How does a protein grip a surface where exposed aromatic rings sit among acidic and basic side chains? Covering the rings is generally favorable, but every polar group stripped of water needs a new partner. That is the problem posed by this patch of strands and loops on a bacterial single-stranded DNA-binding protein.

Target: MTIRTQQSISGFIASDPQLTQTERGDARFYARFGQENFRREDDGTFTKLETSFHNLVMYRATAERAYERFSKGDSFGAEGYLHEYSYERDGQATDGVEFVAKKIGHDTARTQYDVDRSQRSASQDTPARGQRRAFESPQKRPSTSAPALGR

Starting binder, a nanobody: QVQLVESGGGLVQAGGSLRLSCAASGSSISNYPMGWYRQAPGKQRELVAVIFSENDTYYADSVEGRSTISSDNAKNTVYLQLSSLKPEDTAVYYCNAQPPNTPSLSGVGGYWGQGTQVTVSS

This is the structural model for those sequences.
């Protein structure tokens, strides 16, 4: 047995997200994202380089949920894969690349938010052995719903 | 290959406004994310704003609400309008063109102008 891994990125949403449909009718999320870049110097310090900007894409339910939950400025981590493509611009062949996210989440190092755990509680038909009725009385409940779209 | 020339810097009083221009040659600005950066004395260069397309822009928090980045494809020029200027906005302002599929590389971060000085007096 091995730990399964995937490519991952982190950054911030740099444009207003767009939600469209593919020709097959699948939802498609699109936004620009930015990454801060650094160079490690010989003395162990870091020099901040320019911010780079790239394309972020998601499909289907992931796209719909991300559209509801991410806004320009939000910091995120995502796992997925790079998708390279070619197109013509001004008579020249031009290469493009996008990151296709399969999973995305807010970056907890840069984002304060509440998690709504009420669905987890509602989906449990019978509490675990240690979560009997009397055991439940002093426990804290999941907080209220998650914050509105971050800004 | 793109060449960028900034203009419009100068001395301005706090609370004033200034418009910076970045004239591009060698390629259309529509081919690149076009950005403005600034560097104050003793500080690292920081992003001010970037324009991806006509209505697709991003602003650093420090200038949000006080700046507008725009482009004129016919003149191949990008503008940065700054208002409500503060002494903290004093810096050399640089124009940048980032190729869409080539992120920052070691020693190569797209195309840069030579910069224009903005000085805000109190």
């Amino acid at each position: 047995m091995t730990i399964r891994t995937q490519q991952s990125i982190s950054g911030f949403i740099a444009s207003d997200p767009q939600l469209t449909q593919t020709e097959r009718g699948d939802a498609r999320f699109y936004a620009r994202f930015g990454q801060e870049n650094f160079r490690r110097e010989d003395d162990g310090t870091f020099t901040k380089l320019e911010t780079s900007f790239h394309n972020l894409v998601m499909y289907r339910a992931t796209a719909e949920r991300a559209y509801e939950r991410f806004s320009k400025g939000d910091s995120f981590g995502a796992e997925g894969y790079l998708h390279e493509y070619s197109y013509e611009r001004d008579g020249q062949a031009t290469d493009g690349v996008e990151f296709v996210a399969k999973k995305i989440g807010h970056d907890t190092a840069r984002t304060q938010y509440d998690v709504d755990r009420s669905q987890r509680s509602a989906s449990q038909d019978t509490p675990a052995r240690g979560q009997r009725r009397a055991f439940e009385s002093p426990q804290k409940r999941p907080s209220t719903s998650a914050p509105a779209l971050g800004r | 290959q793109v060449q960028l020339v900034e203009s419009g810097g100068g001395l301005v009083q706090a609370g004033g406004s200034l418009r910076l221009s970045c004239a591009a040659s060698g390629s259309s600005i529509s081919n690149y994310p076009m950005g403005w950066y600034r560097q104050a004395p003793g500080k690292q260069r920081e992003l001010v704003a970037v324009i991806f397309s006509e209505n697709d822009t991003y602003y650093a928090d420090s200038v949000e609400g006080r700046s507008t980045i725009s482009s004129d494809n016919a003149k191949n020029t990008v503008y940065l309008q700054l208002s409500s200027l503060k002494p903290e906005d004093t810096a050399v302002y640089y124009c940048n063109a980032q190729p869409p599929n080539t992120p920052s590389l070691s020693g190569v971060g797209g195309y840069w102008g030579q910069g224009t000085q903005v000085t805000v007096s109190s």

Numbering runs sequentially along each chain, not by an antibody scheme, and all mutations are in the binder. The structures and binding effects, however believable, are computed rather than measured.

## Trial 1: Position 103

Problem: What does P103→T do in CDR3?

Solution: Predicted affinity falls sharply. P103 has no lasting contact with the target, yet the threonine variant cannot be placed reliably. Contacts do not explain this; perhaps proline's ring helps shape the loop.

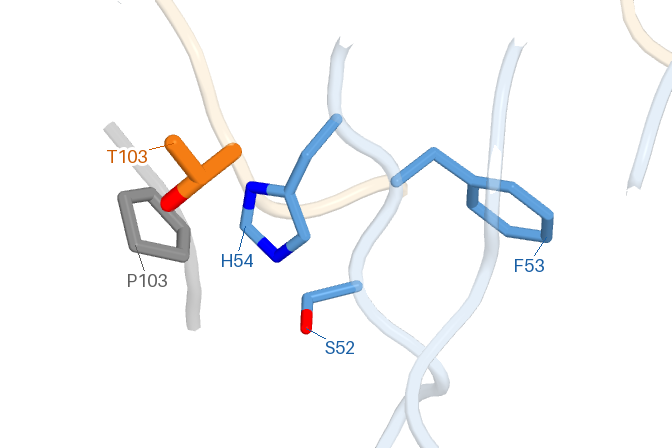
P103→T near target S52, F53 and H54, with the old side chain gray, the new one orange and target residues blue. These views use one predicted model apiece and draw its polar contacts as dashes; the text follows the consensus of the predictions, so the two can differ.

## Trial 2: Position 58

Problem: How does Y58→R, in CDR2, fare?

Solution: It comes out far behind in the prediction. Y58 rests against target F12, A14 and K72, while the variant has no dependable binding mode. Arginine probably suits this largely nonpolar patch poorly, and would bring positive charge near the target's lysine.

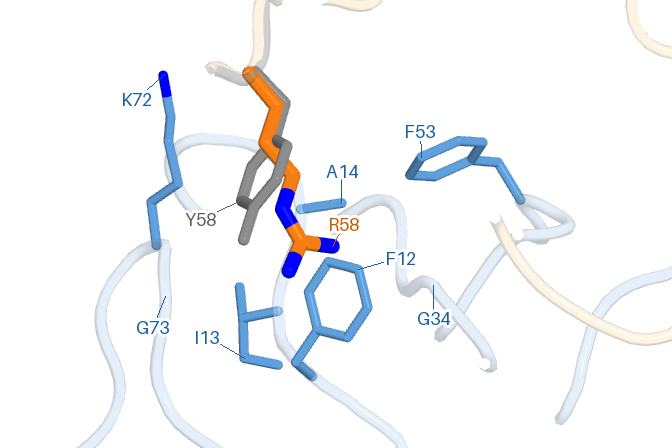
Y58→R, laid onto the earlier pose, with target F12, A14 and K72.

## Trial 3: Positions 30 and 98

Problem: What follows from S30→D/Q98→K, in CDR1 and CDR3?

Solution: The variant is expected to be a much weaker binder. S30 makes no regular contact, but Q98 lies against target S52 and F53 and hydrogen-bonds to the latter's backbone. Lysine may not reproduce that fit, although the variant's placement is uncertain and either mutation could be responsible.

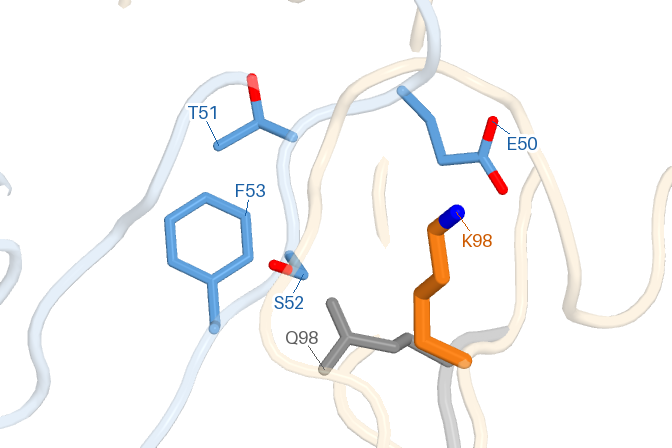
Q98→K, laid onto the earlier pose, with target E50, T51, S52 and F53.

## Trial 4: Positions 52 and 56

Problem: Does F52→A/D56→V, both in CDR2, help or hurt?

Solution: It is far inferior by the score, and no convincing complex emerges. F52 covers target A14, R32 and F53, whereas D56 only grazes target S15 and R32. Shrinking the ring to a methyl group is the likelier cause, but the pair cannot be separated here.

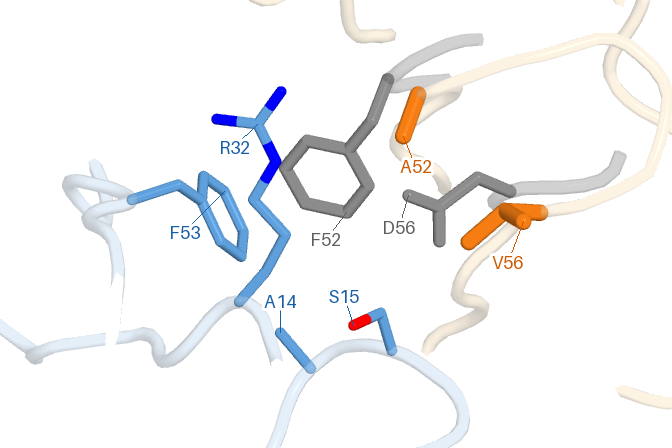
F52→A/D56→V, laid onto the earlier pose, with target A14, S15, R32 and F53.

## Trial 5: Positions 50 and 58

Problem: What is the effect of V50→M/Y58→N in CDR2?

Solution: Predicted affinity decreases greatly, leaving the binder's position unresolved. V50 sits against target F53, and Y58 against target F12, A14 and K72. Methionine might crowd the first spot and asparagine underfill the second; either or both could matter.

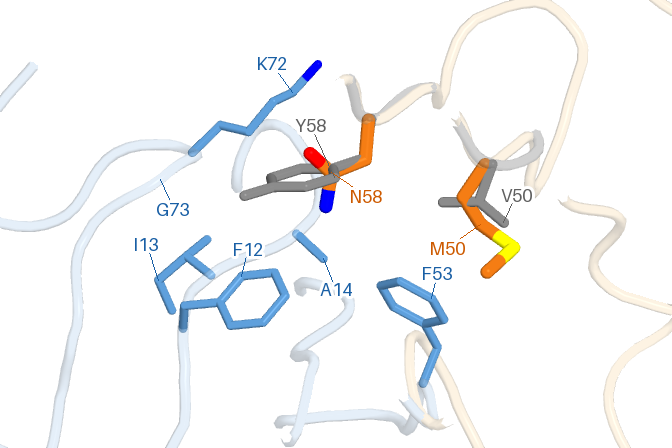
V50→M/Y58→N, laid onto the earlier pose, with target F12, A14, F53 and K72.

## Trial 6: Position 52

Problem: Where does F52→R leave the design?

Solution: Far behind in the prediction, without a trustworthy pose. This time the loss belongs to position 52 alone. The ring that meets target A14, R32 and F53 becomes a flexible cation, which would plausibly pack less well and repel the target's arginine.

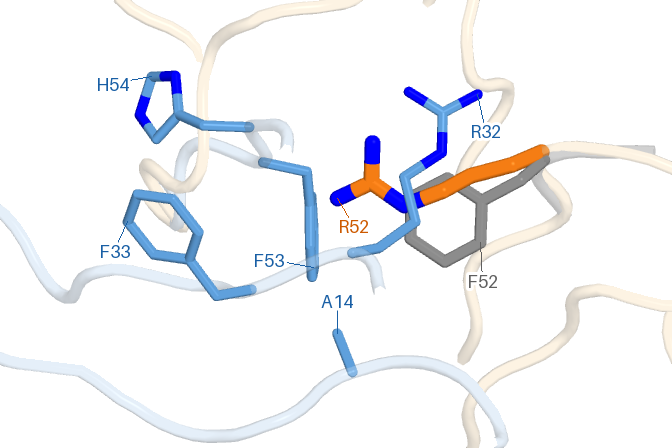
F52→R, laid onto the earlier pose, with target A14, R32 and F53.

## Trial 7: Position 58

Problem: What happens with Y58→F, which removes a hydroxyl?

Solution: Predicted affinity increases, and this becomes the best design so far. F58 keeps tyrosine's contacts with target F12, A14 and K72, and elsewhere binder P103 now meets target E84. The hydroxyl had no evident hydrogen bond to the target, so removing it may save the cost of drying a polar group while preserving the ring. Later trials carry F58 forward.

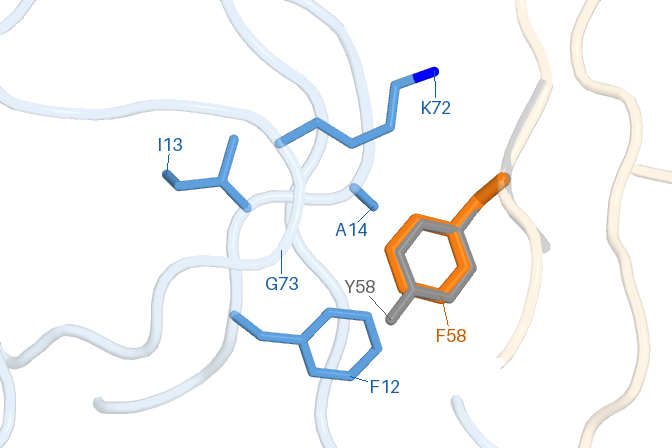
Y58→F with target F12, A14 and K72.

## Trial 8: Position 52

Problem: How does F52→P compare with the best design so far?

Solution: It is expected to be a far weaker binder. F52 now leans on target R32 and F53, but the proline variant finds no clear seat. Proline is nonpolar, yet probably too short to reach those partners, and it also restricts the backbone.

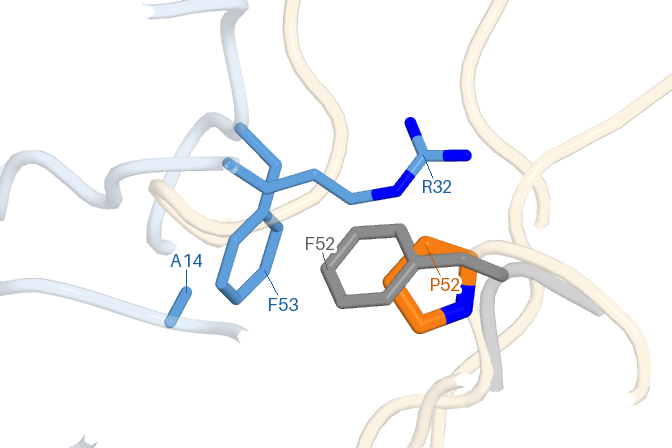
F52→P, laid onto the earlier pose, with target A14, R32 and F53.

## Trial 9: Positions 50 and 101

Problem: What comes of V50→I/N101→T, in CDR2 and CDR3?

Solution: Predicted affinity falls steeply, and the docking becomes unreliable. V50 touches target F53, while N101 hydrogen-bonds to target H54 and the backbone of target V97. Isoleucine adds bulk and threonine lacks asparagine's amide, so two seemingly mild changes each offer a possible cause.

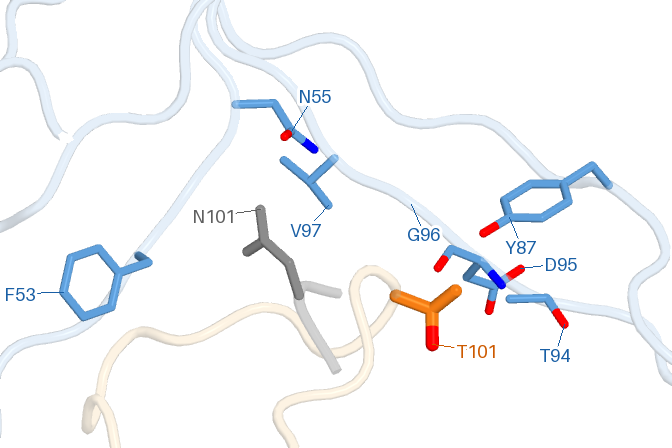
N101→T with target F53, N55, G96 and V97.

## Trial 10: Position 108

Problem: What does the larger side chain of V108→Y do in CDR3?

Solution: The variant is inferior by the score. Tyrosine, like valine, only brushes target E50, so the added bulk buys no real interface. Binder T102 gains contact with target D95, and the contacts leave the decline unexplained.

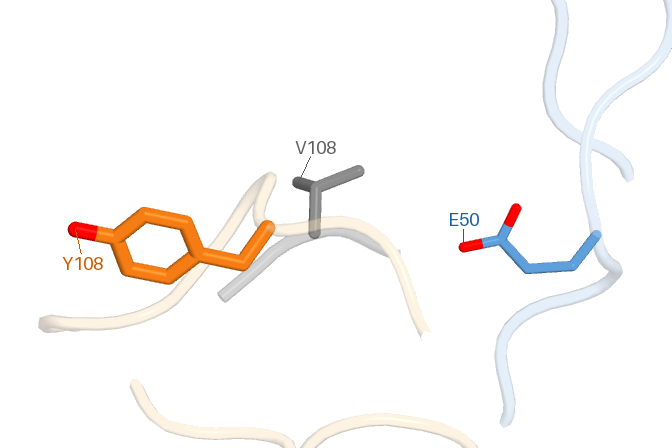
V108→Y with target E50.

## Trial 11: Positions 52 and 102

Problem: How does F52→Q/T102→Y, in CDR2 and CDR3, turn out?

Solution: It comes out a long way behind in the prediction, with no settled pose. Glutamine removes the ring lying on target R32 and F53, while T102 had only skimmed target D95 and V97. The result fits the earlier losses at position 52, though the tyrosine may contribute.

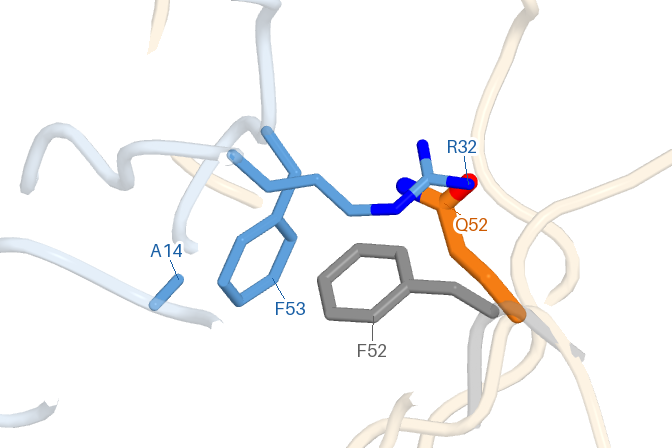
F52→Q, laid onto the earlier pose, with target A14, R32 and F53.

## Trial 12: Positions 58 and 103

Problem: What is the result of F58→L/P103→D?

Solution: Predicted affinity decreases sharply, and the variant's orientation is uncertain. F58 contacts target F12, A14 and K72, and P103 now contacts target E84 and D95. Leucine gives up the flat ring, while aspartate removes proline's constraint and would approach two acids. Both are plausible liabilities.

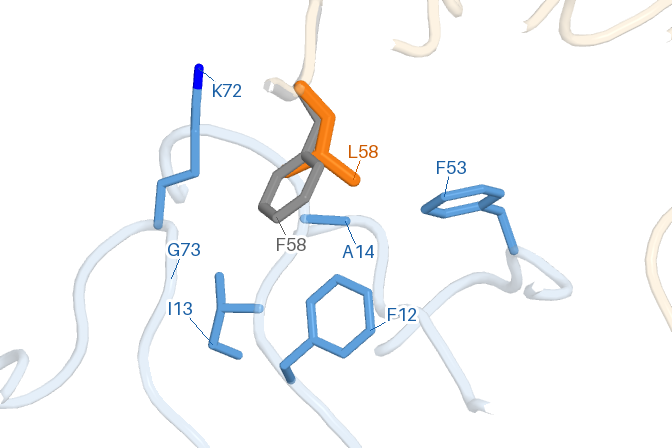
F58→L, laid onto the earlier pose, with target F12, A14 and K72.

## Trial 13: Positions 53 and 108

Problem: What does S53→P/V108→A, in CDR2 and CDR3, bring?

Solution: It comes out ahead in the prediction and becomes the best design so far. Binder P53 lightly touches target R32, where serine had no steady contact, and A108 gives up valine's faint contact with target E50.

The larger changes lie elsewhere. Binder E54 takes over from binder D56 in a salt bridge with target R32, binder F52 gains target S15, and binder Q44 gains target T47. Proline may set CDR2 in a favorable shape, but neither mutation is tested alone. Both are carried forward.

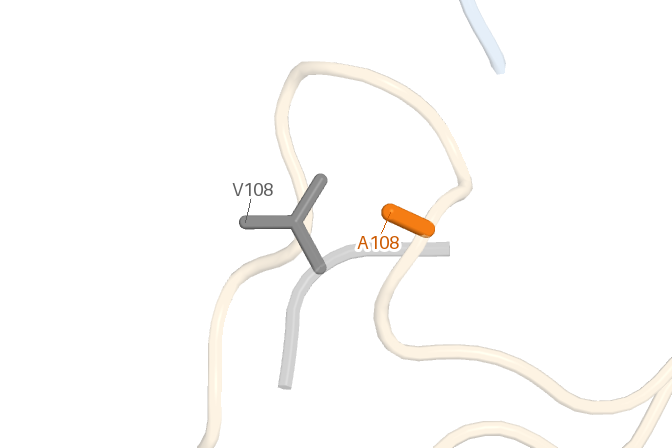
V108→A, with the old binder laid onto the new pose and no target residue close enough to draw.

## Trial 14: Positions 54 and 106

Problem: How does E54→F/S106→R, in CDR2 and CDR3, perform?

Solution: A much weaker binder is expected, and no credible pose is found. Phenylalanine cannot keep E54's salt bridge with target R32, and arginine adds bulk and charge where S106 had no stable contact. This pair does not tell us whether the bridge itself matters.

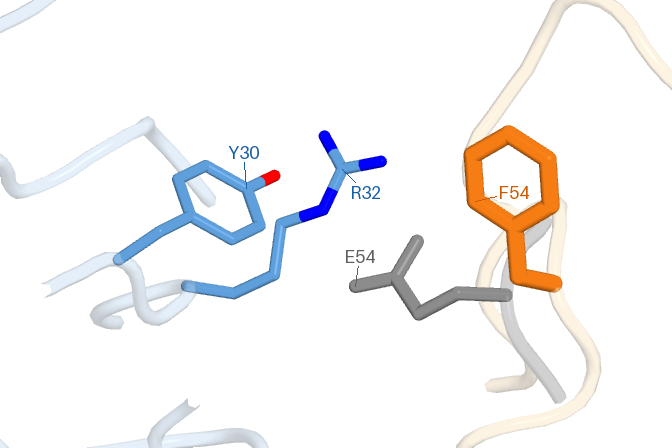
E54→F with target Y30 and R32.

## Trial 15: Position 52

Problem: What happens when F52→L swaps one hydrophobic side chain for another?

Solution: Predicted affinity falls a long way. F52 spans target A14, S15, R32 and F53, whereas the leucine variant cannot be positioned with confidence. Hydrophobicity alone seems insufficient. Taken together, the replacements here suggest a need for a broad, flat ring against the target's arginine and phenylalanine.

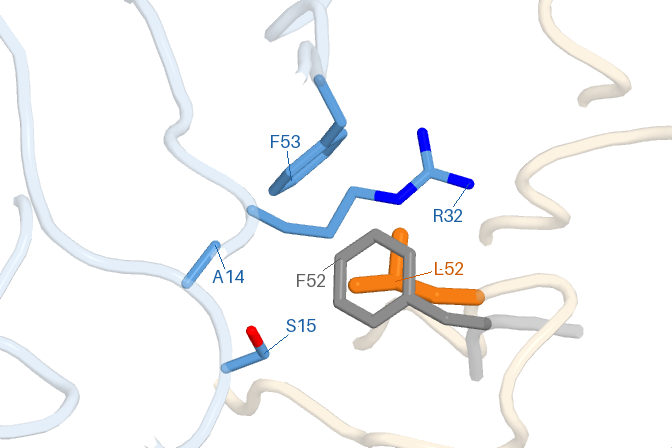
F52→L with target A14, S15, R32 and F53.

## Trial 16: Positions 54 and 109

Problem: What is the effect of E54→S/G109→P, in CDR2 and CDR3?

Solution: Predicted affinity is about unchanged, and the best design so far stays. Serine loses the salt bridge with target R32, and position 109 has no persistent contact before or after. Meanwhile, binder T102 meets target D95, and binder W112 and the backbone of binder G110 hydrogen-bond to target E50. Either the bridge is worth little or these gains offset it.

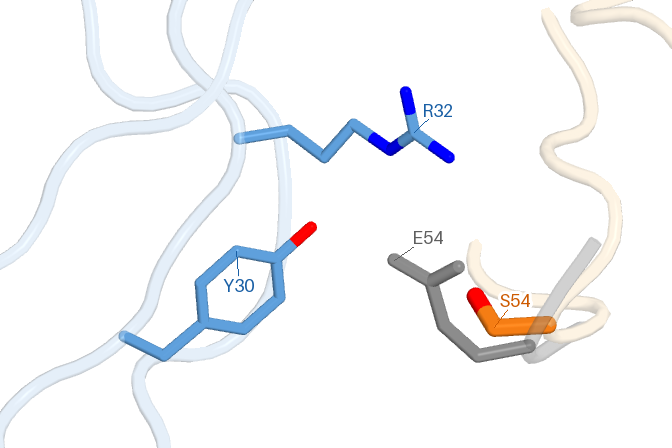
E54→S with target Y30 and R32.

## Trial 17: Positions 54 and 102

Problem: And how does E54→S/T102→Y fare?

Solution: It is greatly inferior by the score, with no reliable pose. Serine again cannot form the salt bridge to target R32, while T102 has no steady contact to lose. Since E54→S was tolerated beside G109→P, suspicion falls on tyrosine disturbing CDR3. That remains an inference, because P109 may have masked a cost of the serine.

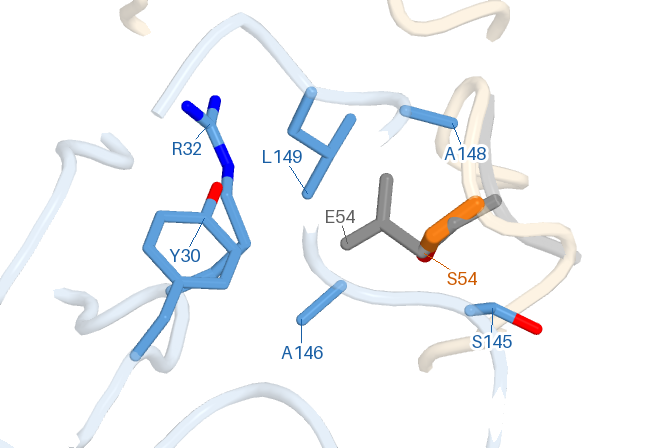
E54→S with target Y30 and R32.

## What the target wants

The best design overall comes from trial 13 and carries S53→P/Y58→F/V108→A. It is expected to be a much stronger binder than the start, and its interface is modelled with confidence.

Final binder: QVQLVESGGGLVQAGGSLRLSCAASGSSISNYPMGWYRQAPGKQRELVAVIFPENDTFYADSVEGRSTISSDNAKNTVYLQLSSLKPEDTAVYYCNAQPPNTPSLSGAGGYWGQGTQVTVSS

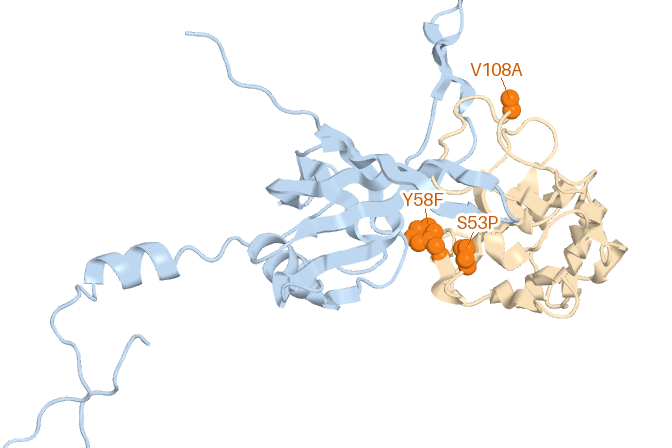
The whole final complex, with the target pale blue, the binder pale orange and side chains that differ from the start as orange spheres.

The predictions favor two aromatic anchors in CDR2. Binder F52 covers target A14, S15, R32 and F53, and no replacement tried there is tolerated. Binder F58 meets target F12, A14 and K72, where phenylalanine is preferred to tyrosine. Arginine is strongly disfavored at both positions.

Binder L47, V50 and Q98 surround target F53, with Q98 also hydrogen-bonding to its backbone. Binder N101 rests on target G96 and V97. Keeping the compact valine and both amides is the cautious choice, although positions 50, 98 and 101 are changed only in pairs. In the framework, binder Y37 and W112 lie against target E50, and binder Q44 against target T47 and K48, all untested by mutation.

Acidic side chains complement the target's basic ones, binder E54 pairing with R32 and binder D56 with K72. However, D56 also sits near the like charge of target D16, and E54 is dispensable in at least one context.

Finally, the predictions favor keeping binder P103, and taking P53 and A108 together. They argue against tyrosine at position 108 and, less certainly, at 102, so aromatic bulk appears useful only where the target offers a surface to receive it.